Q: What is the target?

A: It is a YbaB/EbfC family DNA-binding protein, or possibly one domain of it.

Q: And the site?

A: It is mostly helical, with some loop, and mixes hydrophobic and charged side chains. All structures and binding outcomes here are computed predictions, not measurements.

Q: The target sequence is: MASPYDERIEELLEEYRRQREEAGELQQRLREISATGTAPRQTVKVTVGAQGELTGVEFPTGAYRRMAPAELTEAILGAARSAREEALAQAGELMASRLPAEIPAVDFLQGTADLTALLPEQPPMPEAVRAYVEHGRSPE

The starting minibinder, our first parent sequence, is: SSKAVRKVFRMQEEAGRSDPLVQILFIGFVYKALEEGSITEEEYEEMIRRLLKAAPEGRKKPLKLLAEVYLKRWRRRQ

The predicted pose of the binder on its target:
């Protein structure tokens, strides 16, 4: 004899299946995240992708010509930090409806160590290539 | 246990190895079944245990946290 709850569980399974089918679009939107951070007075603008990787550095005003190397370094690192925070906020907005209200989406994403916890894992890289990619990114 | 519950139990290993979004959605579905009384607390805990066993090590902690928050919410309402 079927459980009195079988029909309801099947209805919930159908809703889950529908949401699962839609998950690919959400994953694509997460992969497409691109965020910028800007140092004070527009001295440096840094762009990062969904995994926090640097994808662009711009100098909108030419002020970099008047900056000491240490000052420019700090501006770049600060802009990169801001860009990564914005990328995380964008990911959190996309995920908010799929998490209980007790877990702020940004906190959940940070608890998974980085944004890649929400994306399919990348294929393994040759070690020489991995080292280059990791050295070319801002340290955390 | 019912036919539907056994079907869900067969899904845990594949769901645990799925993409993170699928893992999150699966836990949400299992919680809705608990919340509505369609499964027991013991069934919920076993379903989560099987999912976590199948999940990659780096995802176990966030997924466990999510499942525990849901369970705590449900327990407060009992």
């Amino acid at each position: 004899m079927a459980s009195p709850y079988d029909e309801r569980i099947e209805e919930l399974l159908e809703e889950y299946r529908r949401q699962r089918e839609e998950a690919g679009e959400l994953q694509q939107r997460l992969r497409e995240i691109s965020a910028t951070g800007t140092a004070p007075r527009q001295t440096v603008k840094v762009t990062v992708g969904a995994q926090g990787e640097l994808t662009g550095v711009e100098f909108p005003t030419g002020a970099y010509r008047r900056m000491a190397p240490a000052e420019l370094t700090e501006a770049i690192l600060g802009a990169a930090r801001s860009a990564r925070e914005e990328a995380l906020a964008q990911a959190g907005e996309l995920m908010a409806s799929r998490l209980p209200a007790e877990i702020p989406a940004v906190d959940f994403l940070q608890g998974t160590a980085d944004l890649t916890a929400l994306l399919p894992e990348q294929p393994p890289m040759p070690e020489a290539v991995r080292a280059y990619v990791e050295h070319g990114r801002s340290p955390e | 246990s019912s036919k539907a519950v056994r079907k869900v139990f067969r899904m845990q290993e594949e769901a645990g190895r799925s993409d993170p979004l699928v893992q999150i959605l699966f836990i949400g579905f299992v919680y809705k079944a608990l919340e509505e009384g369609s499964i027991t607390e013991e069934e919920y805990e076993e379903m989560i245990r099987r999912l976590l066993k199948a999940a990659p090590e780096g995802r176990k902690k966030p997924l466990k946290l999510l499942a525990e928050v849901y369970l705590k919410r449900w327990r407060r309402r009992q």

The first mutant is E36L/G37L. Binder Glu36 forms a salt bridge with target Arg8 and touches Leu12, while binder Gly37 grazes target Tyr5. What happens?

A: The pair is predicted to impair binding. Leu37 lies against target Arg8, Ile9 and Leu12, but Leu36 finds no lasting partner. The added packing may not repay the lost salt bridge.

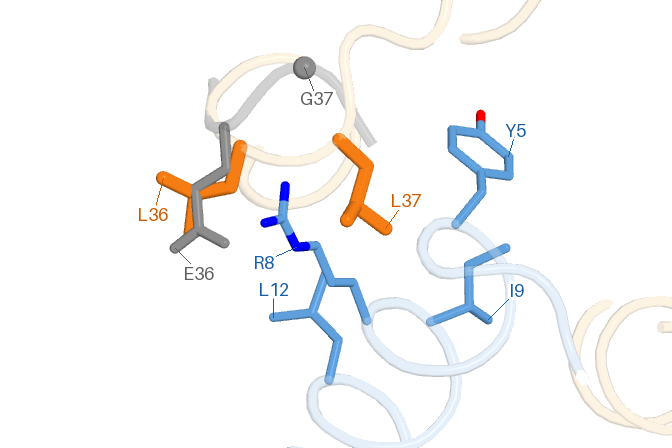
E36L/G37L beside target Tyr5, Arg8, Ile9 and Leu12, with old side chains gray, new ones orange and target residues blue. These views use one predicted model apiece and draw its polar contacts as dashes; the discussion ignores those that don't recur across predictions.

Q: Binder Leu25, in helix 2, rests on target Tyr16 and Gln19. What does L25P do?

A: The modelled interaction gets much weaker, with no reliable placement of the binder. Proline lacks a backbone hydrogen-bond donor and may unsettle the helix in this particular sequence.

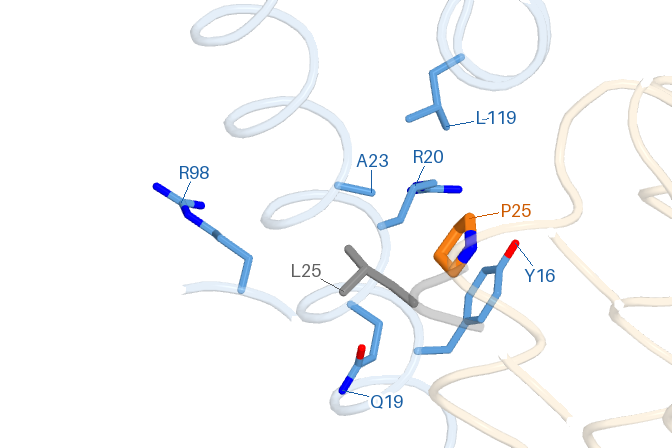
L25P near target Tyr16 and Gln19.

Q: What about S38R/Y70F? Binder Ser38 contacts target Tyr5 and Ile9, and binder Tyr70 contacts target Pro100.

A: This is predicted to impair binding severely, leaving the docking uncertain. Arg38 might be repelled by target Arg8, but the lost tyrosine hydroxyl could also matter.

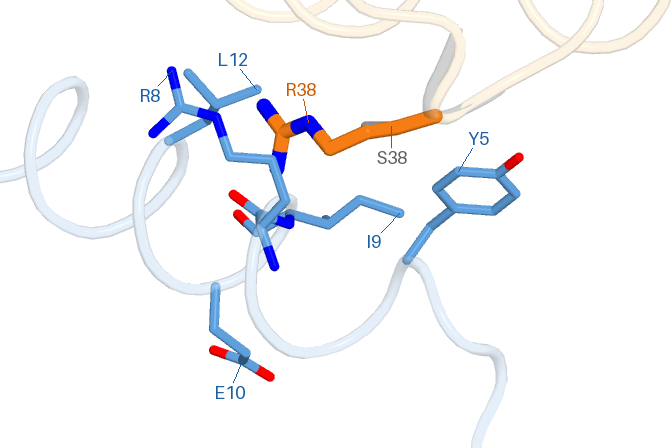
S38R overlaid on the parent's pose, near target Tyr5, Arg8 and Ile9.

Q: L25E/E36D changes the binder leucine on target Tyr16 and Gln19, and the glutamate on target Arg8 and Leu12. How does it fare?

A: The modelled interaction weakens. Glu25 gains a salt bridge to target Arg98, and Asp36 still pairs with Arg8 but leaves Leu12. Binder Asp19 loses target Gln27, and binder Ile24 loses target Phe108. Partly burying a charge at 25 may cost more than its bridge returns.

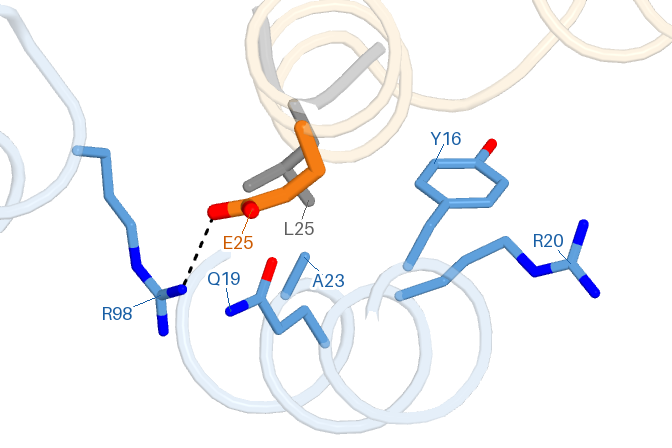
L25E with target Tyr16, Gln19 and Arg98.

Q: In P20L/S38L, binder Pro20 has no persistent contact, and Ser38 sits on target Tyr5 and Ile9. What follows?

A: The mutant is predicted to improve binding and becomes the parent sequence. Leu20 reaches target Phe108, Thr112, Ala117 and Leu118, while Leu38 covers Tyr5, Arg8 and Ile9. Both probably bury more nonpolar surface, though their shares cannot be separated.

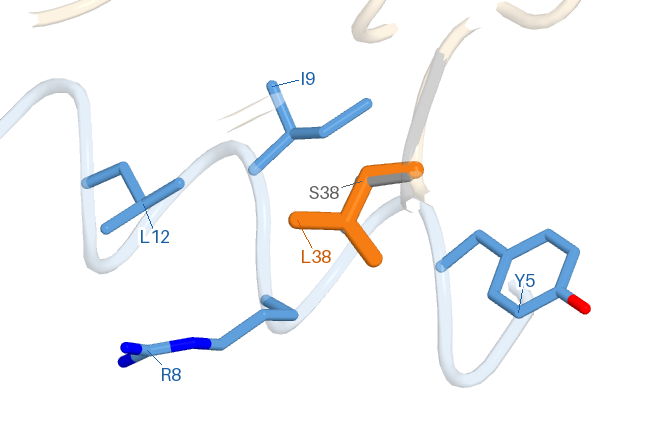
S38L with target Tyr5, Arg8 and Ile9.

Q: And A4S/R73Y? Binder Ala4 touches target Asp6 and Ile9, and binder Arg73 pairs with target Glu102.

A: Modelled binding gets weaker. Ser4 hydrogen-bonds to target Asp6 and Glu10, but Tyr73 holds nothing consistently. Losing the salt bridge plausibly outweighs the new bonds.

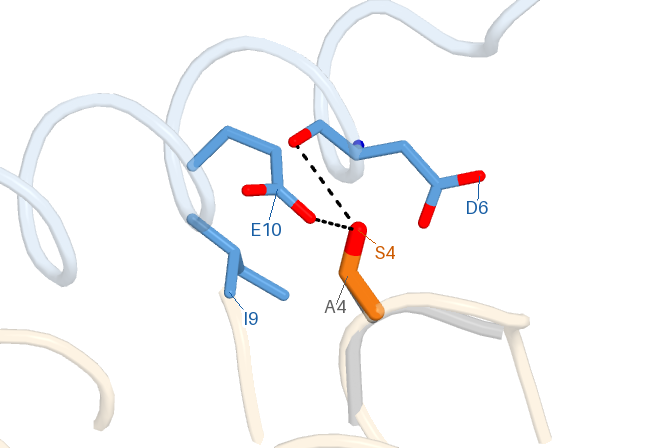
A4S with target Asp6, Ile9 and Glu10.

Q: Binder Ala33 only brushes target Leu12, and binder Leu66 meets target Leu99, Pro100 and Ile103. What comes of A33I/L66I?

A: The modelled interaction gets stronger, so both mutations join the parent sequence. Ile33 settles against target Leu12, Ile66 adds Phe108, and binder Leu65 now reaches target Ile103. A closer hydrophobic fit is the likely reason.

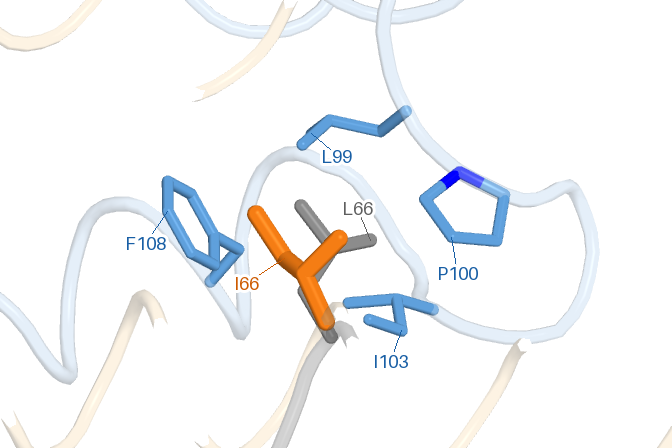
L66I with target Leu99, Pro100, Ile103 and Phe108.

Q: Consider I24H/L38I. Binder Ile24 lies against target Arg98, Leu99 and Phe108, and Leu38 against Tyr5, Arg8 and Ile9.

A: Together they are predicted to impair binding. Ile38 keeps the same partners, while His24 hydrogen-bonds to the backbone of target Arg98 but leaves Leu99 and Phe108. A polar ring probably suits that greasy patch poorly.

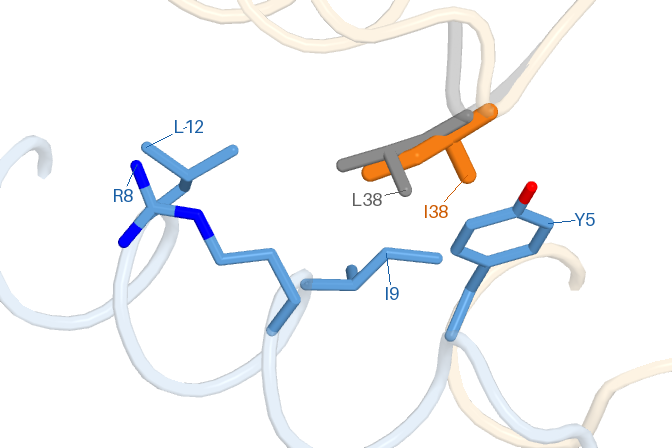
L38I with target Tyr5, Arg8 and Ile9.

Q: What does L25P do in this parent sequence, where binder Leu25 still touches target Tyr16 and Gln19?

A: Predicted binding is essentially unchanged, and the parent stays. Pro25 keeps both partners. The intervening mutations may help the interface tolerate proline, but the contacts do not settle why the outcomes differ.

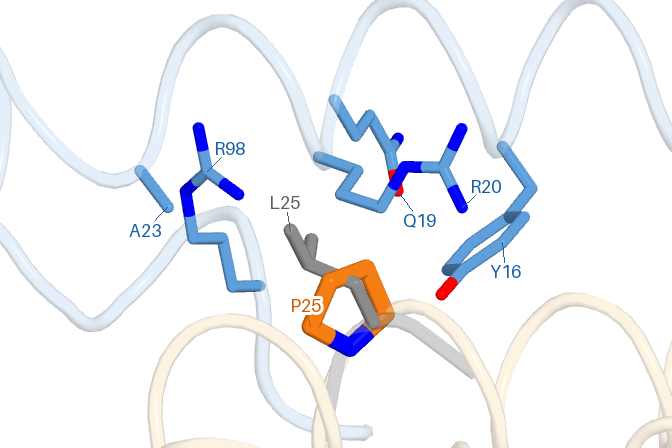
L25P with target Tyr16, Gln19 and Arg98.

Q: Binder Ser2 hydrogen-bonds to target Asp6. What about S2T?

A: The modelled interaction holds level, and Ser2 stays. Threonine also has a hydroxyl and keeps the bond.

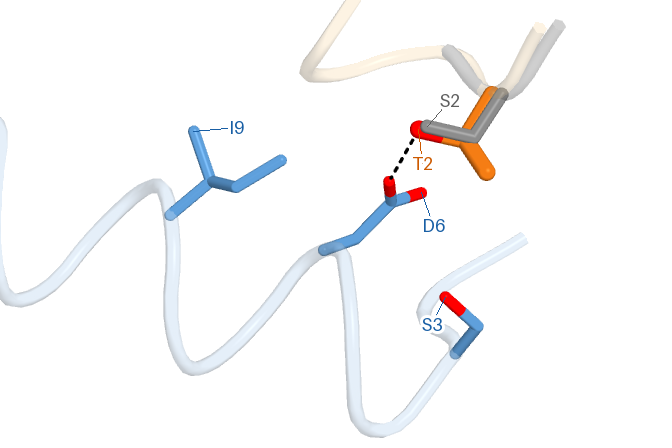
S2T near target Ser3, Asp6 and Ile9.

Q: And F26L, where binder Phe26 leans on target Tyr16?

A: It makes little predicted difference and is not kept. Leu26 also meets Tyr16, suggesting an aromatic ring is unnecessary here.

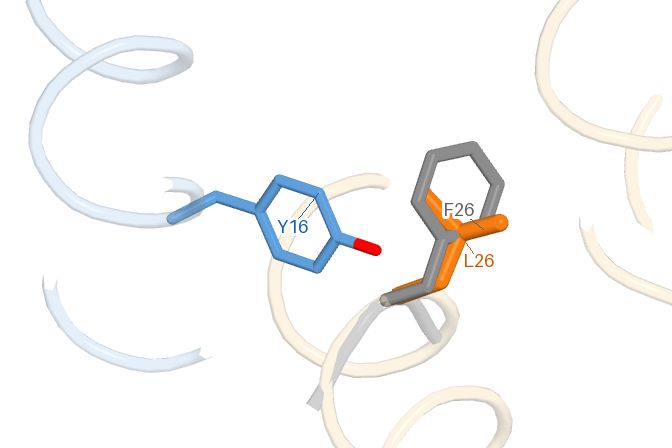
F26L beside target Tyr16.

Q: In K7R/E36D, binder Lys7 pairs with target Glu10, touches Leu13 and sits near the like-charged Arg17. Binder Glu36 pairs with target Arg8. What changes?

A: Modelled binding hardly moves, so neither is adopted. Both salt bridges survive, and charge seems to matter more than exact shape.

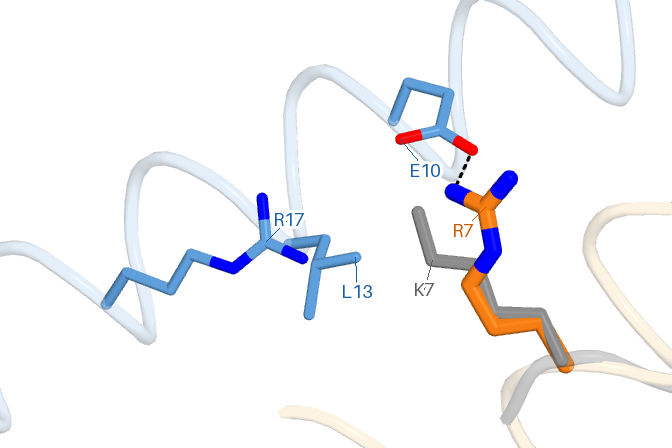
K7R with target Glu10, Leu13 and Arg17.

Q: Binder Arg59 scarcely reaches target Ala117. How does R59H fare?

A: It is predicted to improve binding and enters the parent sequence. His59 is just as marginal, so its own contacts do not explain this. The effect may be indirect: binder Glu14 pairs with target Arg20, and binder Pro62 and Leu65 gain target Ala113 and Thr112, respectively.

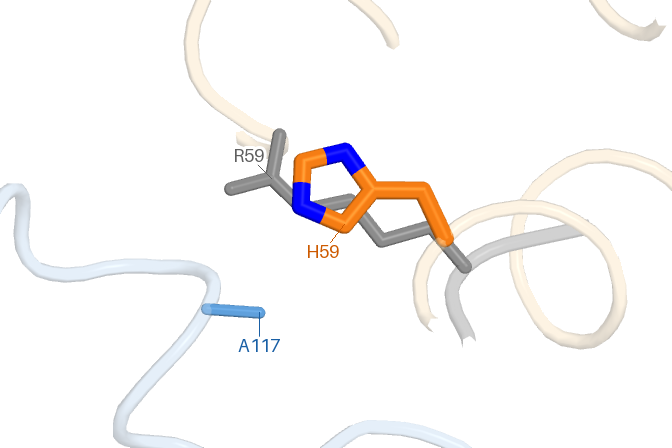
R59H near target Ala117.

Q: What about F29W/I66M? Binder Phe29 covers target Leu12, Leu13 and Tyr16, and Ile66 meets target Leu99, Pro100 and Phe108.

A: The modelled interaction gets weaker. Trp29 keeps its partners and hydrogen-bonds to the Leu12 backbone, but Met66 loses Phe108. Binder Leu25 also loses target Tyr16, perhaps displaced by the larger ring.

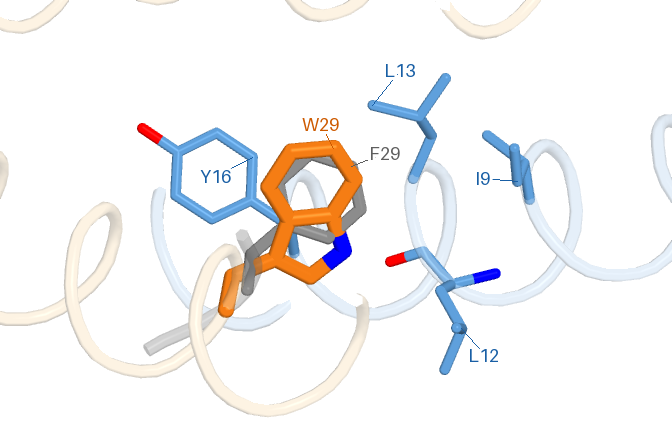
F29W with target Leu12, Leu13 and Tyr16.

Q: F26I/I66M changes that same isoleucine along with binder Phe26, which touches target Tyr16. What results?

A: The combination is predicted to impair binding. Ile26 retains Tyr16, while Met66 again misses target Phe108. Flexible methionine is the shared suspect, although it never appears alone.

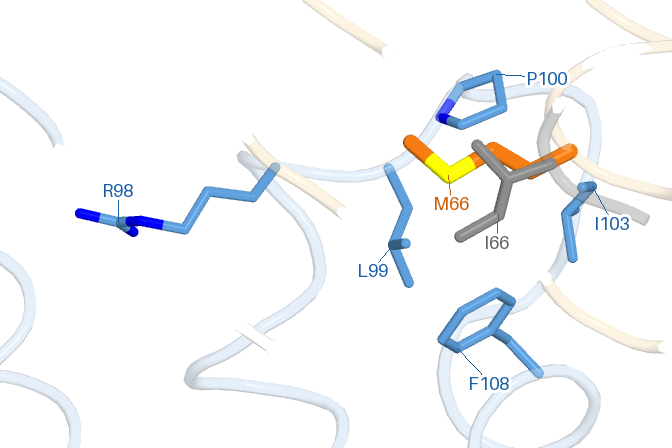
I66M with target Leu99, Pro100 and Phe108.

Q: For L20K/R73A, binder Leu20 rests on target Ala117 and Leu118, and Arg73 pairs with target Glu102. What is the outcome?

A: Binding weakens in the model. Lys20 keeps both partners but brings charge to a nonpolar patch, and Ala73 cannot form the salt bridge. Either could be responsible.

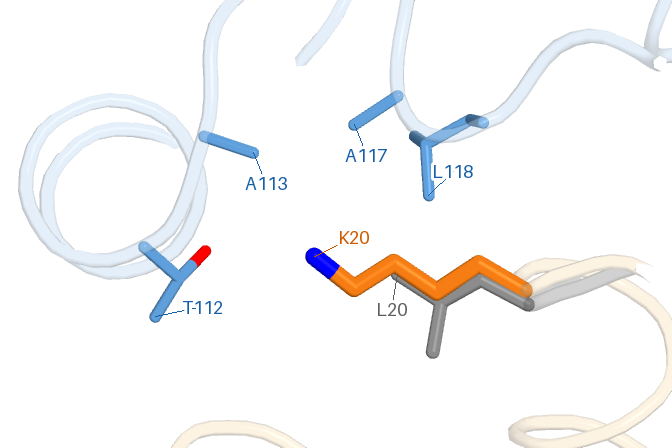
L20K with target Ala117 and Leu118.

Q: And V5K/L25Y? Binder Val5 skims target Ile9, and Leu25 contacts target Tyr16 and Gln19.

A: Predicted binding stays about the same, and the parent is retained. Lys5 remains peripheral, while Tyr25 extends to target Ala23 and Arg98. There seems to be room for a ring, without clear benefit.

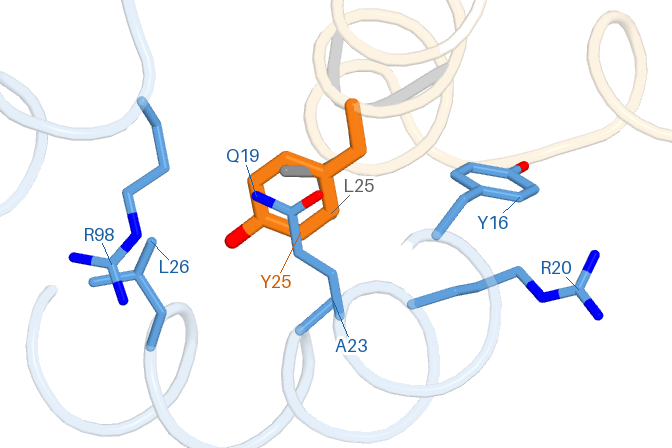
L25Y with target Tyr16, Gln19, Ala23 and Arg98.

Q: Binder Val69 sits against target Pro100, Glu102 and Ile103. What does V69I do?

A: The modelled interaction is neither stronger nor weaker, so Val69 remains. The larger isoleucine finds only the same partners.

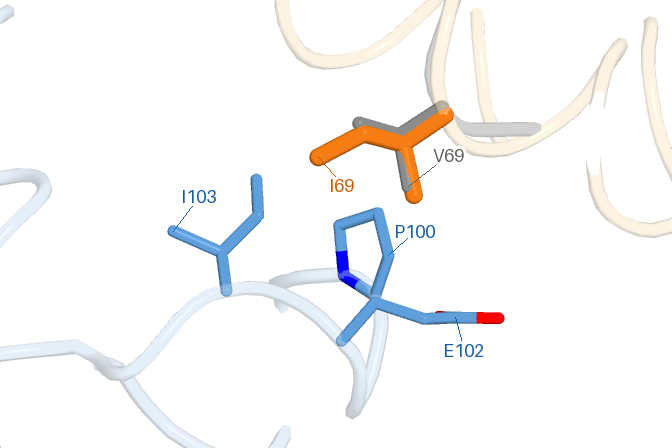
V69I with target Pro100, Glu102 and Ile103.

Q: What about S2P, replacing the binder serine that hydrogen-bonds to target Asp6?

A: No real change is predicted, and it is not carried forward. Pro2 loses the bond, which therefore seems to contribute little.

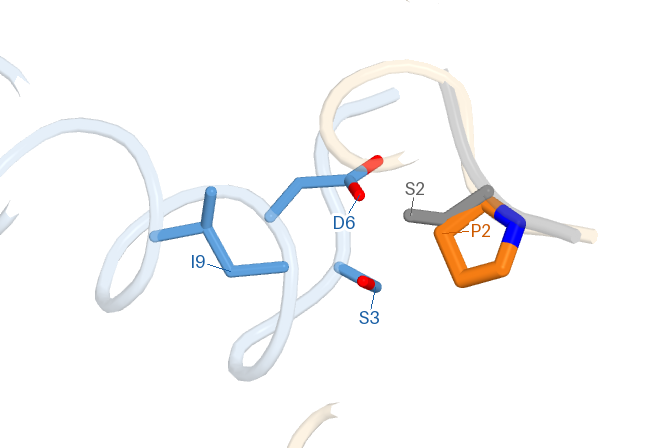
S2P near target Ser3, Asp6 and Ile9.

Q: Which design is best overall?

A: The one carrying P20L/A33I/S38L/R59H/L66I. It is predicted to bind far better than the start, with a confidently modelled interface.

Its sequence is: SSKAVRKVFRMQEEAGRSDLLVQILFIGFVYKILEEGLITEEEYEEMIRRLLKAAPEGHKKPLKLIAEVYLKRWRRRQ

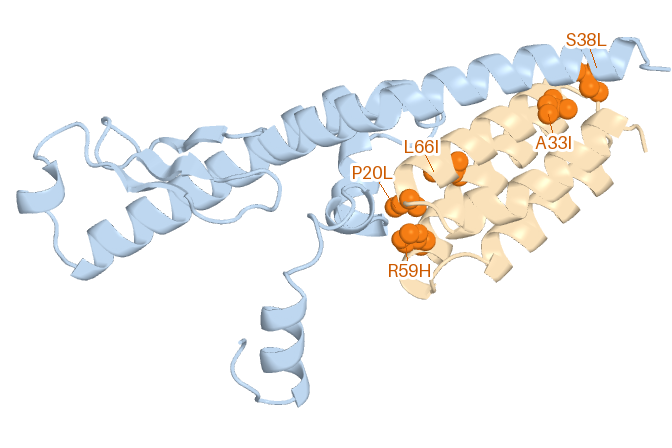
The final complex, with the target pale blue, the binder pale orange and side chains that differ from the start as orange spheres.

Q: What does this target want from a binder?

A: The predictions favor broad hydrophobic coverage. Binder Leu25, Phe26, Phe29, Ile33 and Leu38 line the target helix from Tyr5 to Gln19, and binder Leu21 meets target Leu26 and Met95. Binder Leu20, Ile24, Leu65, Ile66 and Val69 cover the region around target Leu99, Pro100, Ile103, Phe108 and Leu118. Histidine is favored over arginine at binder position 59, for unclear reasons.

Complementary charges complete the interface: an acid at binder position 36 for target Arg8, Glu14 for target Arg20, a base at 7 for target Glu10, and Arg73 and Arg76 for target Glu102. Binder position 2 is permissive, 26 accepts leucine and 69 accepts isoleucine.

The predictions argue against charged or polar side chains at binder positions 20, 24 and 25, arginine at 38, methionine at 66, and giving up the salt bridges at 36 or 73, though all of this rests on paired mutations. Proline at 25 is a risk, tolerated in one parent sequence and very damaging in another.